Scientist: The target is a DUF5753 domain-containing protein from Streptomyces, possibly just one domain of it.

Its sequence is: MELLKNANQRPWWQDWSDVTARHLQTFVSFEATARRICTYEPRHLPTLLQTGEYARALSGARMPEATPSEVERLVEFHQKRVQRFEGSAEKKLICVIDELTLVRPYGDSGVMRRQIDRLIALADNPQFVMRIAELSRPNLPVMLGSTTLFEFDDKLLPEIVYAEHFDDASILQEAGQVHKWIKHFDRLRQVSLSREQSVHHLCKLREMLE

The starting minibinder, 65 residues long, is: SNSGSGGGAQARREKRIRELFKAKMAVHDAIKAVEKSAPDDQAKINELFDLYHKLAYLLEEAYNA

A model of the two together, with the target as the first chain:
């Protein structure tokens, strides 16, 4: 009875505090409530797009002093985030995938191939709107660092932008700052490949890894 | 099927959601203030962090209900 009471009054992500930084748990608290998430991740694929194999390789590379058990715990956490997002059909992720993240390998070619297979499959899932920003696009409007817009219910809660730093994050709530971020993200989306062009590009990249 | 009181219940839900969000963000601001002024006080930071996530849980529950 006490365990059921505690589970009902605690967010699920607190069970992972042994392997998650405070700013990551804060991020997940917004992710859990958001209806729409807009993101640009310039250095790696957004977590909600990741396979477990990709997440494992990335986590190991980013945390060289972590034990294998700690890495596996973090991967389990990220896969739980994916499961909860996909299980809530009303939630949507809108992202621009920088092609640099597709060419920088994490794991071996098999890991990257299966990661690309997931992206191709997700293109048929209405919860995911993905566009590729090509390496060959001149004058790409570059965004600084990893940033994410969380949209909640438009009528109730203000939008926020979460900006990641090395070991912390900033939360932007001021309407002018949020509006500037939205305009920049929209510009980046406009010059990125369409859905169909992005899927075609993914298929070409996948063939290069066979 | 409560047709006669839907407006009142919705207004109370919306008020609760706004209040929980405001409280959560105020706790976030308090965490950032303590991290700046007293970074060694990890017990206080942890206490505020636990409160933040309890509010986040209640907000998710209210928002998704």
């Amino acid at each position: 009875m006490e365990l059921l009471k505690n589970a009902n009054q605690r967010p699920w992500w607190q069970d992972w505090s042994d392997v998650t930084a405070r700013h990551l748990q804060t991020f997940v608290s917004f992710e859990a409530t958001a209806r729409r998430i807009c993101t640009y991740e310039p250095r790696h694929l957004p977590t909600l797009l990741q396979t477990g194999e990709y997440a494992r390789a990335l986590s190991g590379a980013r945390m060289p002093e972590a034990t294998p058990s700690e890495v596996e715990r973090l991967v389990e956490f990220h896969q739980k985030r994916v499961q909860r997002f996909e299980g809530s059909a009303e939630k949507k992720l809108i992202c621009v995938i920088d092609e640099l993240t597709l060419v920088r390998p994490y794991g071996d070619s098999g890991v990257m191939r299966r990661q690309i297979d997931r992206l191709i499959a997700l293109a048929d899932n209405p919860q995911f709107v993905m566009r590729i920003a090509e390496l060959s696009r001149p004058n790409l409007p570059v965004m600084l660092g990893s940033t994410t817009l969380f949209e909640f219910d438009d009528k109730l809660l203000p939008e926020i932008v979460y900006a990641e730093h090395f070991d912390d994050a900033s939360i932007l709530q001021e309407a002018g700052q949020v509006h500037k971020w939205i305009k920049h993200f929209d510009r980046l989306r406009q010059v990125s490949l369409s859905r169909e062009q992005s899927v075609h590009h993914l298929c070409k990249l996948r063939e290069m890894l066979e | 099927s409560n047709s006669g009181s839907g407006g009142g219940a919705q207004a109370r839900r919306e008020k609760r959601i706004r209040e929980l969000f405001k409280a959560k963000m105020a706790v976030h601001d308090a965490i950032k203030a303590v991290e700046k002024s007293a970074p060694d006080d990890q017990a206080k930071i942890n206490e505020l962090f636990d409160l933040y996530h309890k509010l986040a849980y209640l907000l998710e529950e209210a928002y998704n209900a």

What is the site like?

Colleague: The target offers a helical face carrying R22, T26, S29, F30 and T33, a hydrophobic loop patch around F152, L156 and L157, and strand residues including I171. Its stretch from N8 to Q14 also takes part. The binder lays two helices across this surface. Every structure and outcome here is a prediction from a modeled interface, with nothing measured.

Scientist: With that binder as the baseline, what do E35A, F49L, Y52F and Y57W do together?

Colleague: The predicted effect is strongly negative, and the design has no reliable placement on the target. In the baseline, binder F49 rests against target R22 and Q25, binder Y52 hydrogen-bonds to target S29, and binder Y57 lies along the target's N8 to P11 loop. Binder E35 sits near the like-charged target D168. Any relief from removing that charge seems to be outweighed, but no single mutation can be blamed.

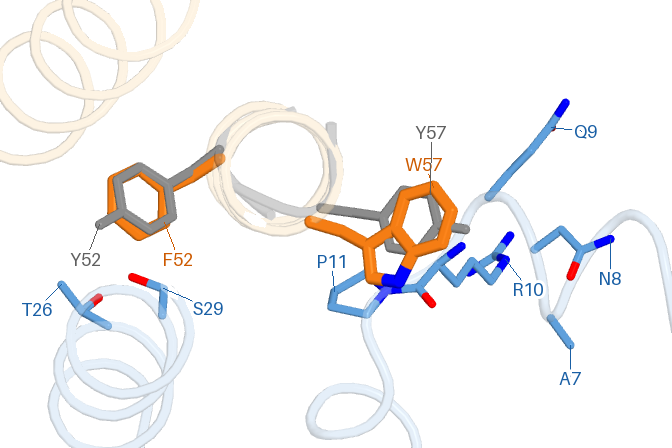
Y57W and Y52F are laid onto the baseline pose near target N8 to P11, T26 and S29, with old side chains gray, new ones orange and target residues blue. These views use one predicted model apiece and draw its polar contacts as dashes; the text goes by what most predictions agree on, which may be fewer bonds.

Scientist: What about H28Y?

Colleague: It is predicted to stabilize the complex, and it becomes the baseline. On the binder's first helix, histidine contacts target I171, while tyrosine reaches target T26 as well. The larger ring probably helps by bridging the target's strand and helix, although binder Y63 loses its contact with target R35.

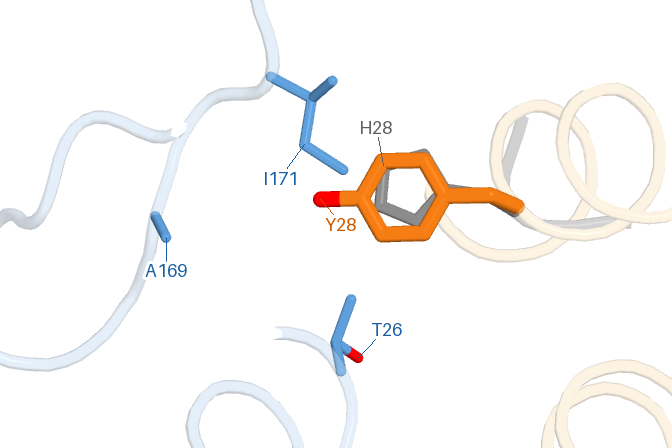
H28Y is shown with target T26, A169 and I171.

Scientist: How does R18M fare?

Colleague: The predicted effect is neutral, so the baseline stays. The arginine, on the first helix, only grazes target L156 and L157, and methionine settles against L156. A nonpolar side chain suits that leucine, but the closer contact brings no evident benefit.

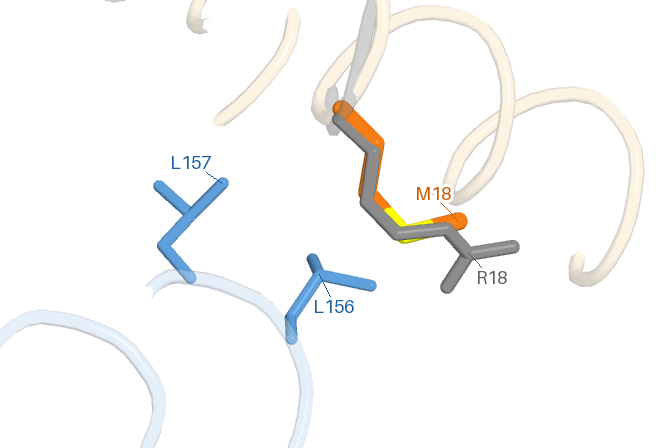
R18M appears beside target L156 and L157.

Scientist: And N46V?

Colleague: That is predicted to destabilize the complex severely. N46, on the binder's second helix, hydrogen-bonds to target R22, and with valine no dependable binding arrangement emerges. Valine's side chain cannot make that bond, and its branched shape is a modest fit for helices, so either factor could contribute.

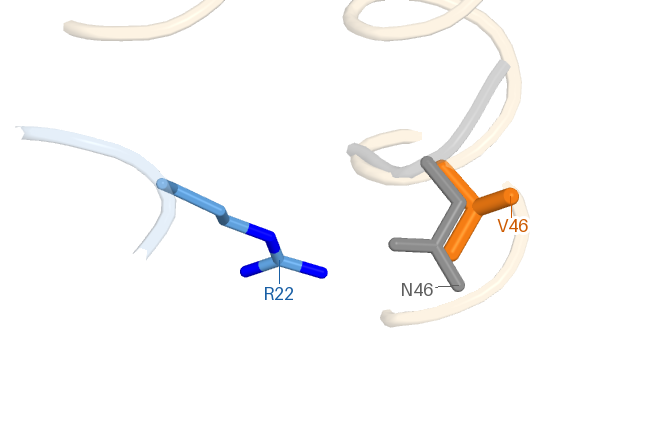
N46V is laid onto the baseline pose beside target R22.

Scientist: What happens with E14D, K24F, Y28F and D50E?

Colleague: The predicted effect is large and negative. Binder F24 lies against target S29 and F30, which lysine only brushes, and binder F28 still meets target T26 and I171. However, position 14 lets go of target L156, and position 50 loses its faint contact with target Q14. Binder I17 and M25 also part from target L157 and I171, respectively. The first helix may be gaining local contact at the cost of its overall fit.

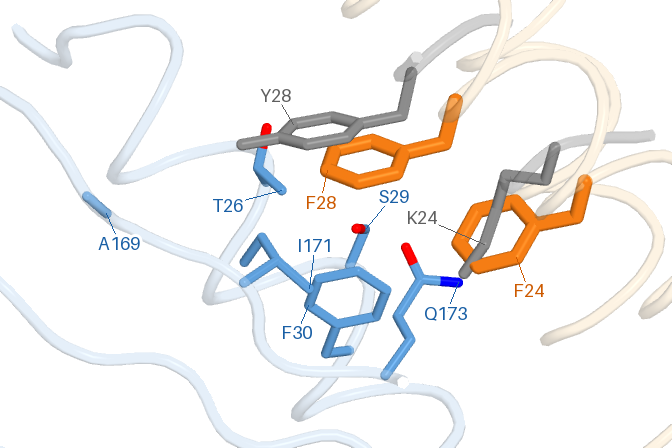
Y28F and K24F are shown with target T26, S29, F30 and I171.

Scientist: Suppose the mutations are R18Y, E35K, D50K and Y63M.

Colleague: They are predicted to destabilize the complex greatly, leaving the binder's position uncertain. In the baseline, binder Y63 contacts target T33 and L157 and hydrogen-bonds to the backbone of target D153, while binder R18 and D50 are peripheral. Lysine at 35 could in principle attract target D168, but without a trustworthy structure the contacts cannot explain the result.

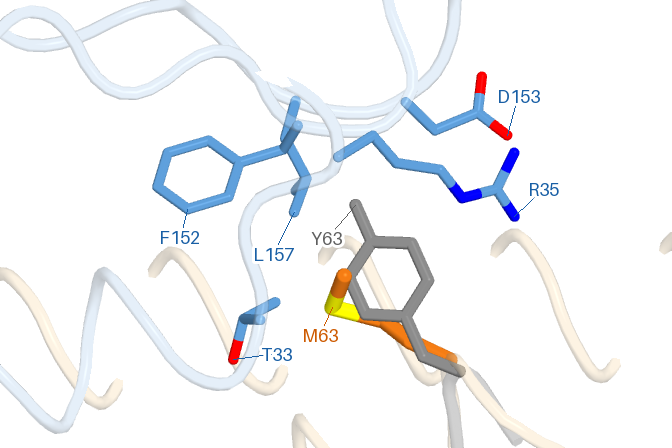
Y63M is laid onto the baseline pose near target T33, F152, D153 and L157.

Scientist: What does Y57D do alone?

Colleague: Its predicted effect is negative. The tyrosine, on the second helix, spans target Q9, R10 and P11, whereas aspartate reaches only P11. Binder Y63 picks up target F152, but that apparently does not make up for losing a broad ring along the loop.

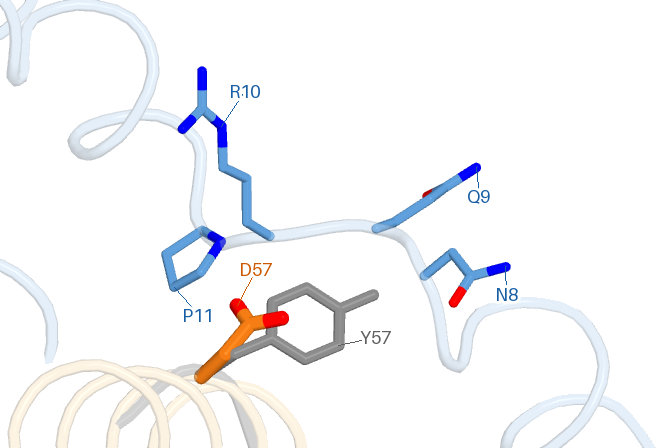
Y57D is shown against target N8, Q9, R10 and P11.

Scientist: How about I45E?

Colleague: This mutation is predicted to destabilize the complex. Isoleucine, on the second helix, hardly reaches target R22. Glutamate forms a salt bridge with it, and binder F49 gains contact with target Q25, but binder Q42 loses its hydrogen bond to R22. The new charge may simply displace an existing partner, and an exposed salt bridge often yields little because water already solvates both charges.

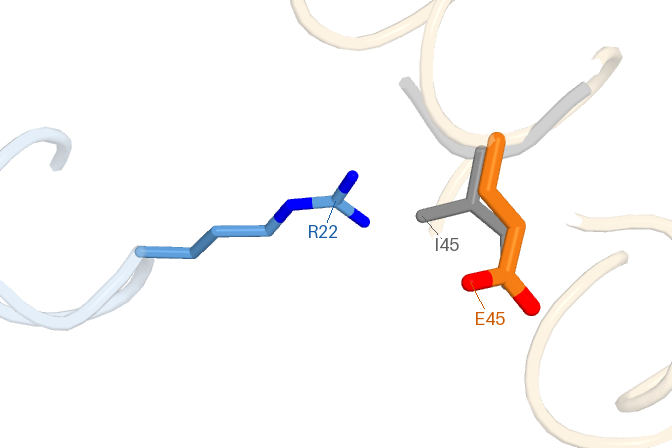
I45E appears next to target R22.

Scientist: And K54R?

Colleague: Predicted stability is about the same, so the baseline keeps lysine. That second-helix lysine touches target L4 and hydrogen-bonds to its backbone, while arginine makes no lasting target contact. This suggests that the interaction near the start of the target chain matters little.

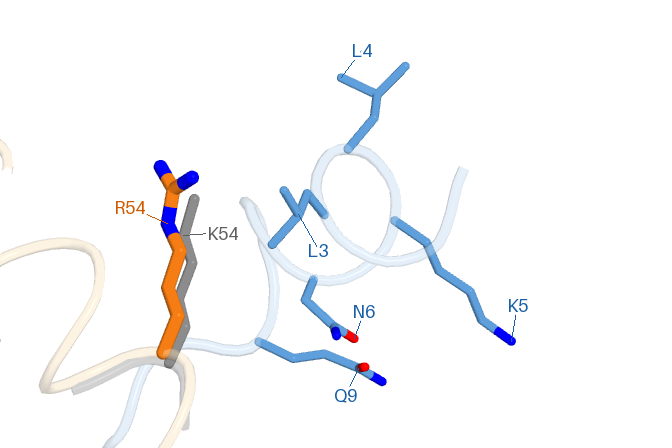
K54R is shown with target L3 to N6 and Q9.

Scientist: What does Y52F do by itself?

Colleague: The predicted effect is positive, and the mutation joins H28Y in the baseline. Tyrosine, on the second helix, contacts target T26 and hydrogen-bonds to target S29. Phenylalanine keeps T26 and trades S29 for target F30. Meanwhile, binder K24 gains hydrogen bonds to the side chain and backbone of S29 and leans against F30. Removing the hydroxyl plausibly gives the ring a more hydrophobic seat and frees the serine for lysine. The same mutation is part of the first design, so a group's outcome can hide a useful member.

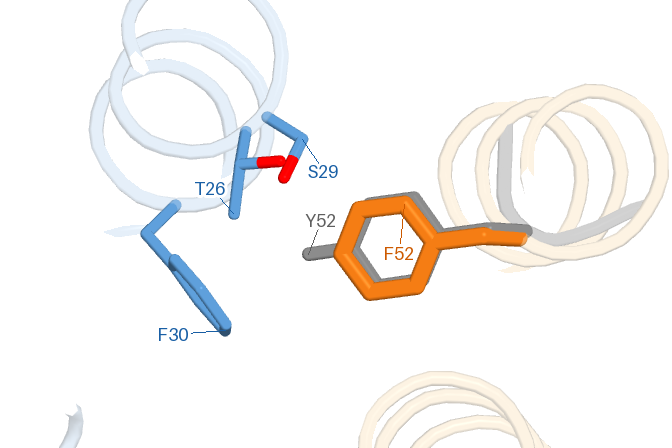
Y52F is shown with target T26, S29 and F30.

Scientist: What comes of K44R?

Colleague: It has a neutral predicted effect and is not carried forward. Neither side chain at this second-helix position holds on to the target. Elsewhere, binder Y63 gains contact with target R35 and a hydrogen bond to the backbone of target F152, while binder H53 loses target P11, with no evident net benefit.

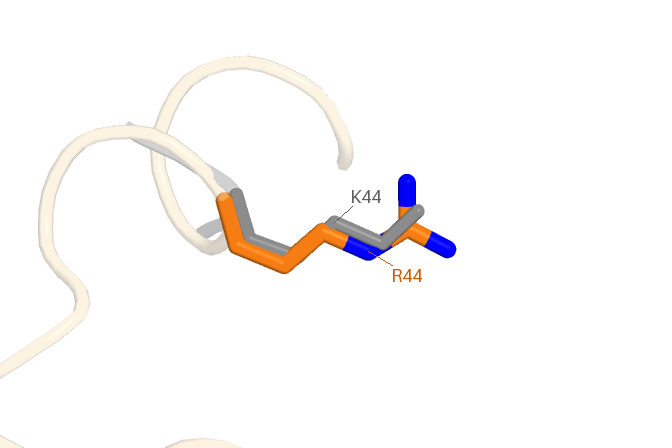
K44R is shown with no target residue close enough to draw.

Scientist: Consider F21V, K32P, F52A and H53F together.

Colleague: The predicted effect is strongly negative, with no credible bound arrangement. Each mutation replaces an interface residue. Binder F21 sits against target F152, L157 and P158, and binder K32 forms a salt bridge with target D168. Binder F52 covers target T26 and F30, and binder H53 hydrogen-bonds to target W13. Lost aromatic bulk, lost polar partners and a proline inside a helix are all plausible causes that this design cannot separate.

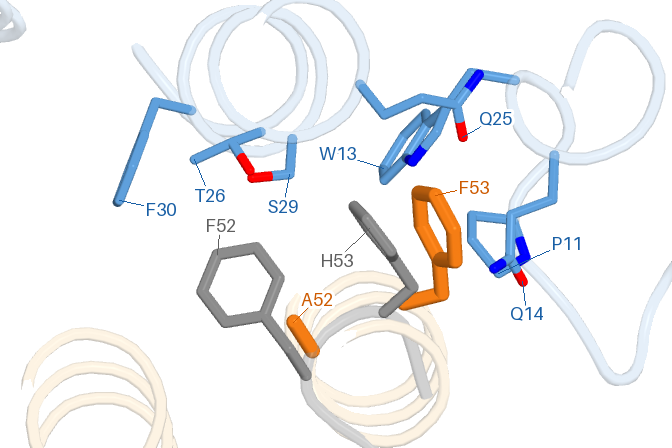
H53F and F52A are laid onto the baseline pose near target P11, W13, Q25, T26 and F30.

Scientist: What about F21W, Q42H, Y57W and E60Q?

Colleague: That set is predicted to destabilize the complex. Binder W21 keeps phenylalanine's partners and adds target F30 and I160. But binder H42 lacks the hydrogen bond to target R22, binder W57 retains only target P11, and binder Q60 gives up glutamate's salt bridge with target R84. Those second-helix losses may outweigh whatever the larger ring at 21 offers.

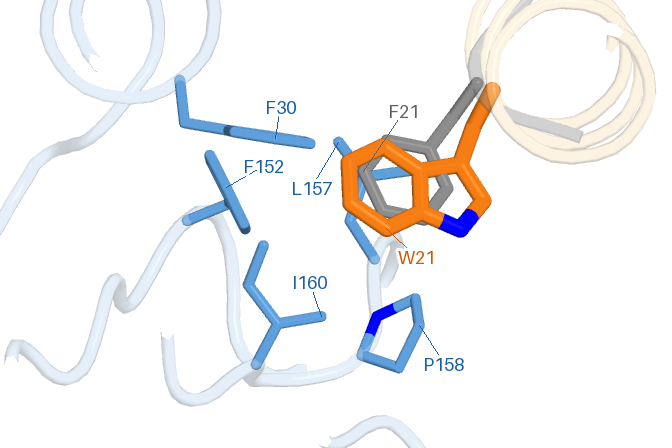
F21W appears among target F30, F152, L157, P158 and I160.

Scientist: And R18N, K24R, F49Y and L59M?

Colleague: Their combined predicted effect is negative. Binder position 18 moves from target L156 to L157, and position 49 stays against target R22. There are gains: binder R24 and D29 hydrogen-bond to target T33 and Q173, respectively, and binder M59 reaches target F152. Yet binder I17, M25 and Y63 separate from target L156, I171 and L157, in that order. The lost hydrophobic contacts may be worth more than the additions.

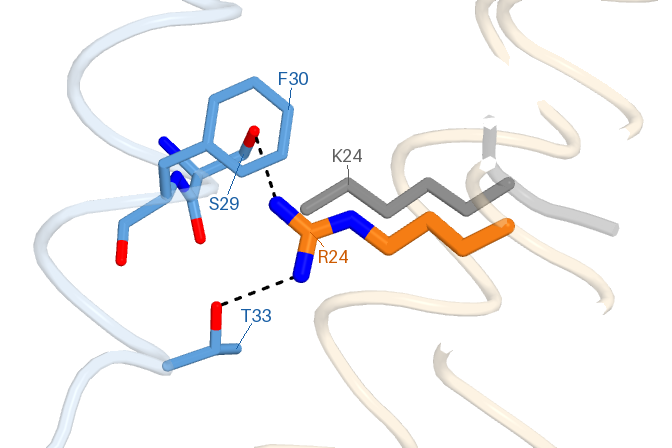
K24R is shown with target S29, F30 and T33.

Scientist: How does M25F turn out?

Colleague: It is predicted to destabilize the complex. Methionine, on the first helix, fits against target F30, I171 and Q173, and phenylalanine keeps those while adding target I160. The contacts alone do not explain the outcome. Perhaps a flexible chain fits this space more comfortably than a rigid ring.

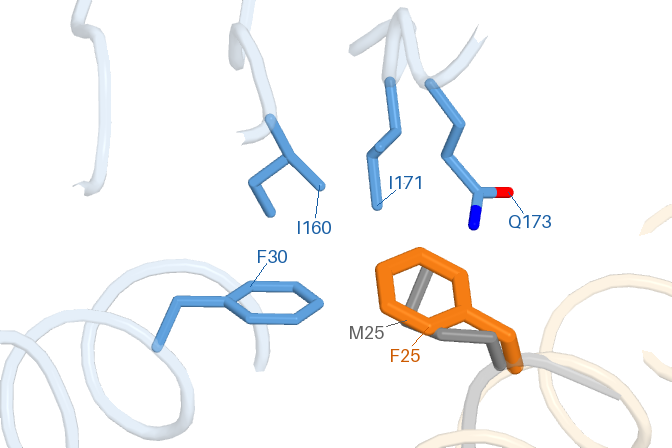
M25F is shown among target F30, I160, I171 and Q173.

Scientist: What do E14D, A38S, D40E and Y63M do?

Colleague: Together they are predicted to stabilize the complex, and all enter the baseline. Binder D14 keeps contact with target L156, while positions 38 and 40, in the binder's loop, remain off the interface. Binder M63 retains target T33 and L157 but loses tyrosine's contact and backbone hydrogen bond with target D153. Binder E60 gains contact with T33. Methionine may let the helix end settle better, though no mutation is isolated here. E14D and Y63M each also occur in a design with a strongly negative prediction, so the accompanying mutations appear to matter.

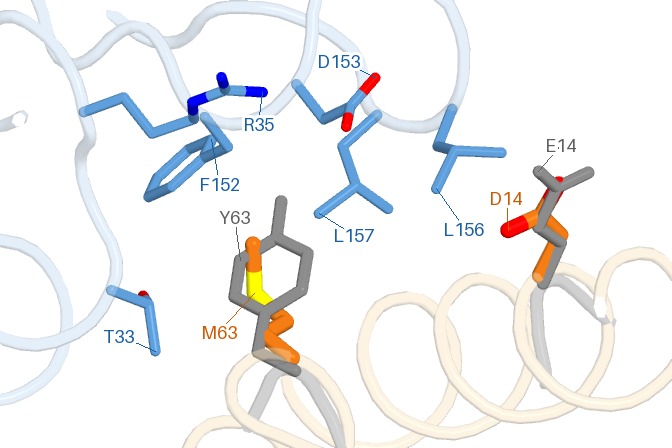
Y63M and E14D are shown with target T33, D153, L156 and L157.

Scientist: Which design is best overall?

Colleague: That one, carrying E14D, H28Y, A38S, D40E, Y52F and Y63M. It is predicted to form a far more stable complex than the starting binder, and its interface is modeled with confidence.

Its sequence is: SNSGSGGGAQARRDKRIRELFKAKMAVYDAIKAVEKSSPEDQAKINELFDLFHKLAYLLEEAMNA

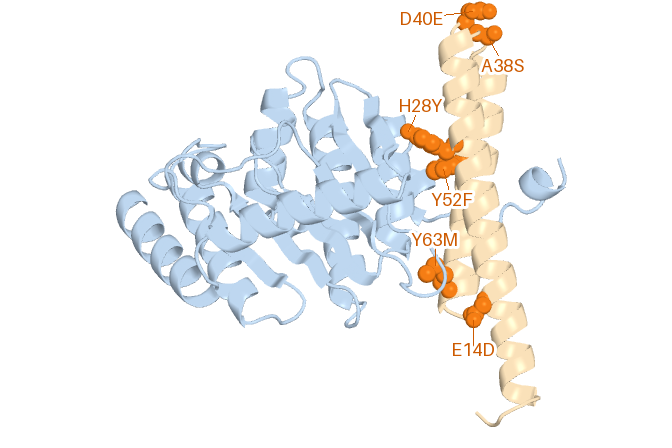
The whole final complex shows the target in pale blue and the binder in pale orange, with side chains that differ from the start as orange spheres.

Scientist: So what does this target want from a binder?

Colleague: The predictions favor well-fitted aromatic rings around target T26: tyrosine at binder position 28, bridging to target I171, and phenylalanine at 52, reaching target F30. Single mutations also support keeping a flexible methionine at 25, a hydrogen-bonding asparagine at 46 facing target R22, and a broad tyrosine at 57 along the target's Q9 to P11 loop.

With less direct evidence, the favored design covers the target's hydrophobic loop patch with binder I17, F21 and M63. It also pairs binder K24, K32, Q42, H53 and E60 with target S29, D168, R22, W13 and R84, respectively, through hydrogen bonds and salt bridges.

The predictions argue against valine at 46, aspartate at 57, phenylalanine at 25 and glutamate at 45, and mostly against replacing several interface residues at once. They favor preserving the fit along both helices over simply adding contacts.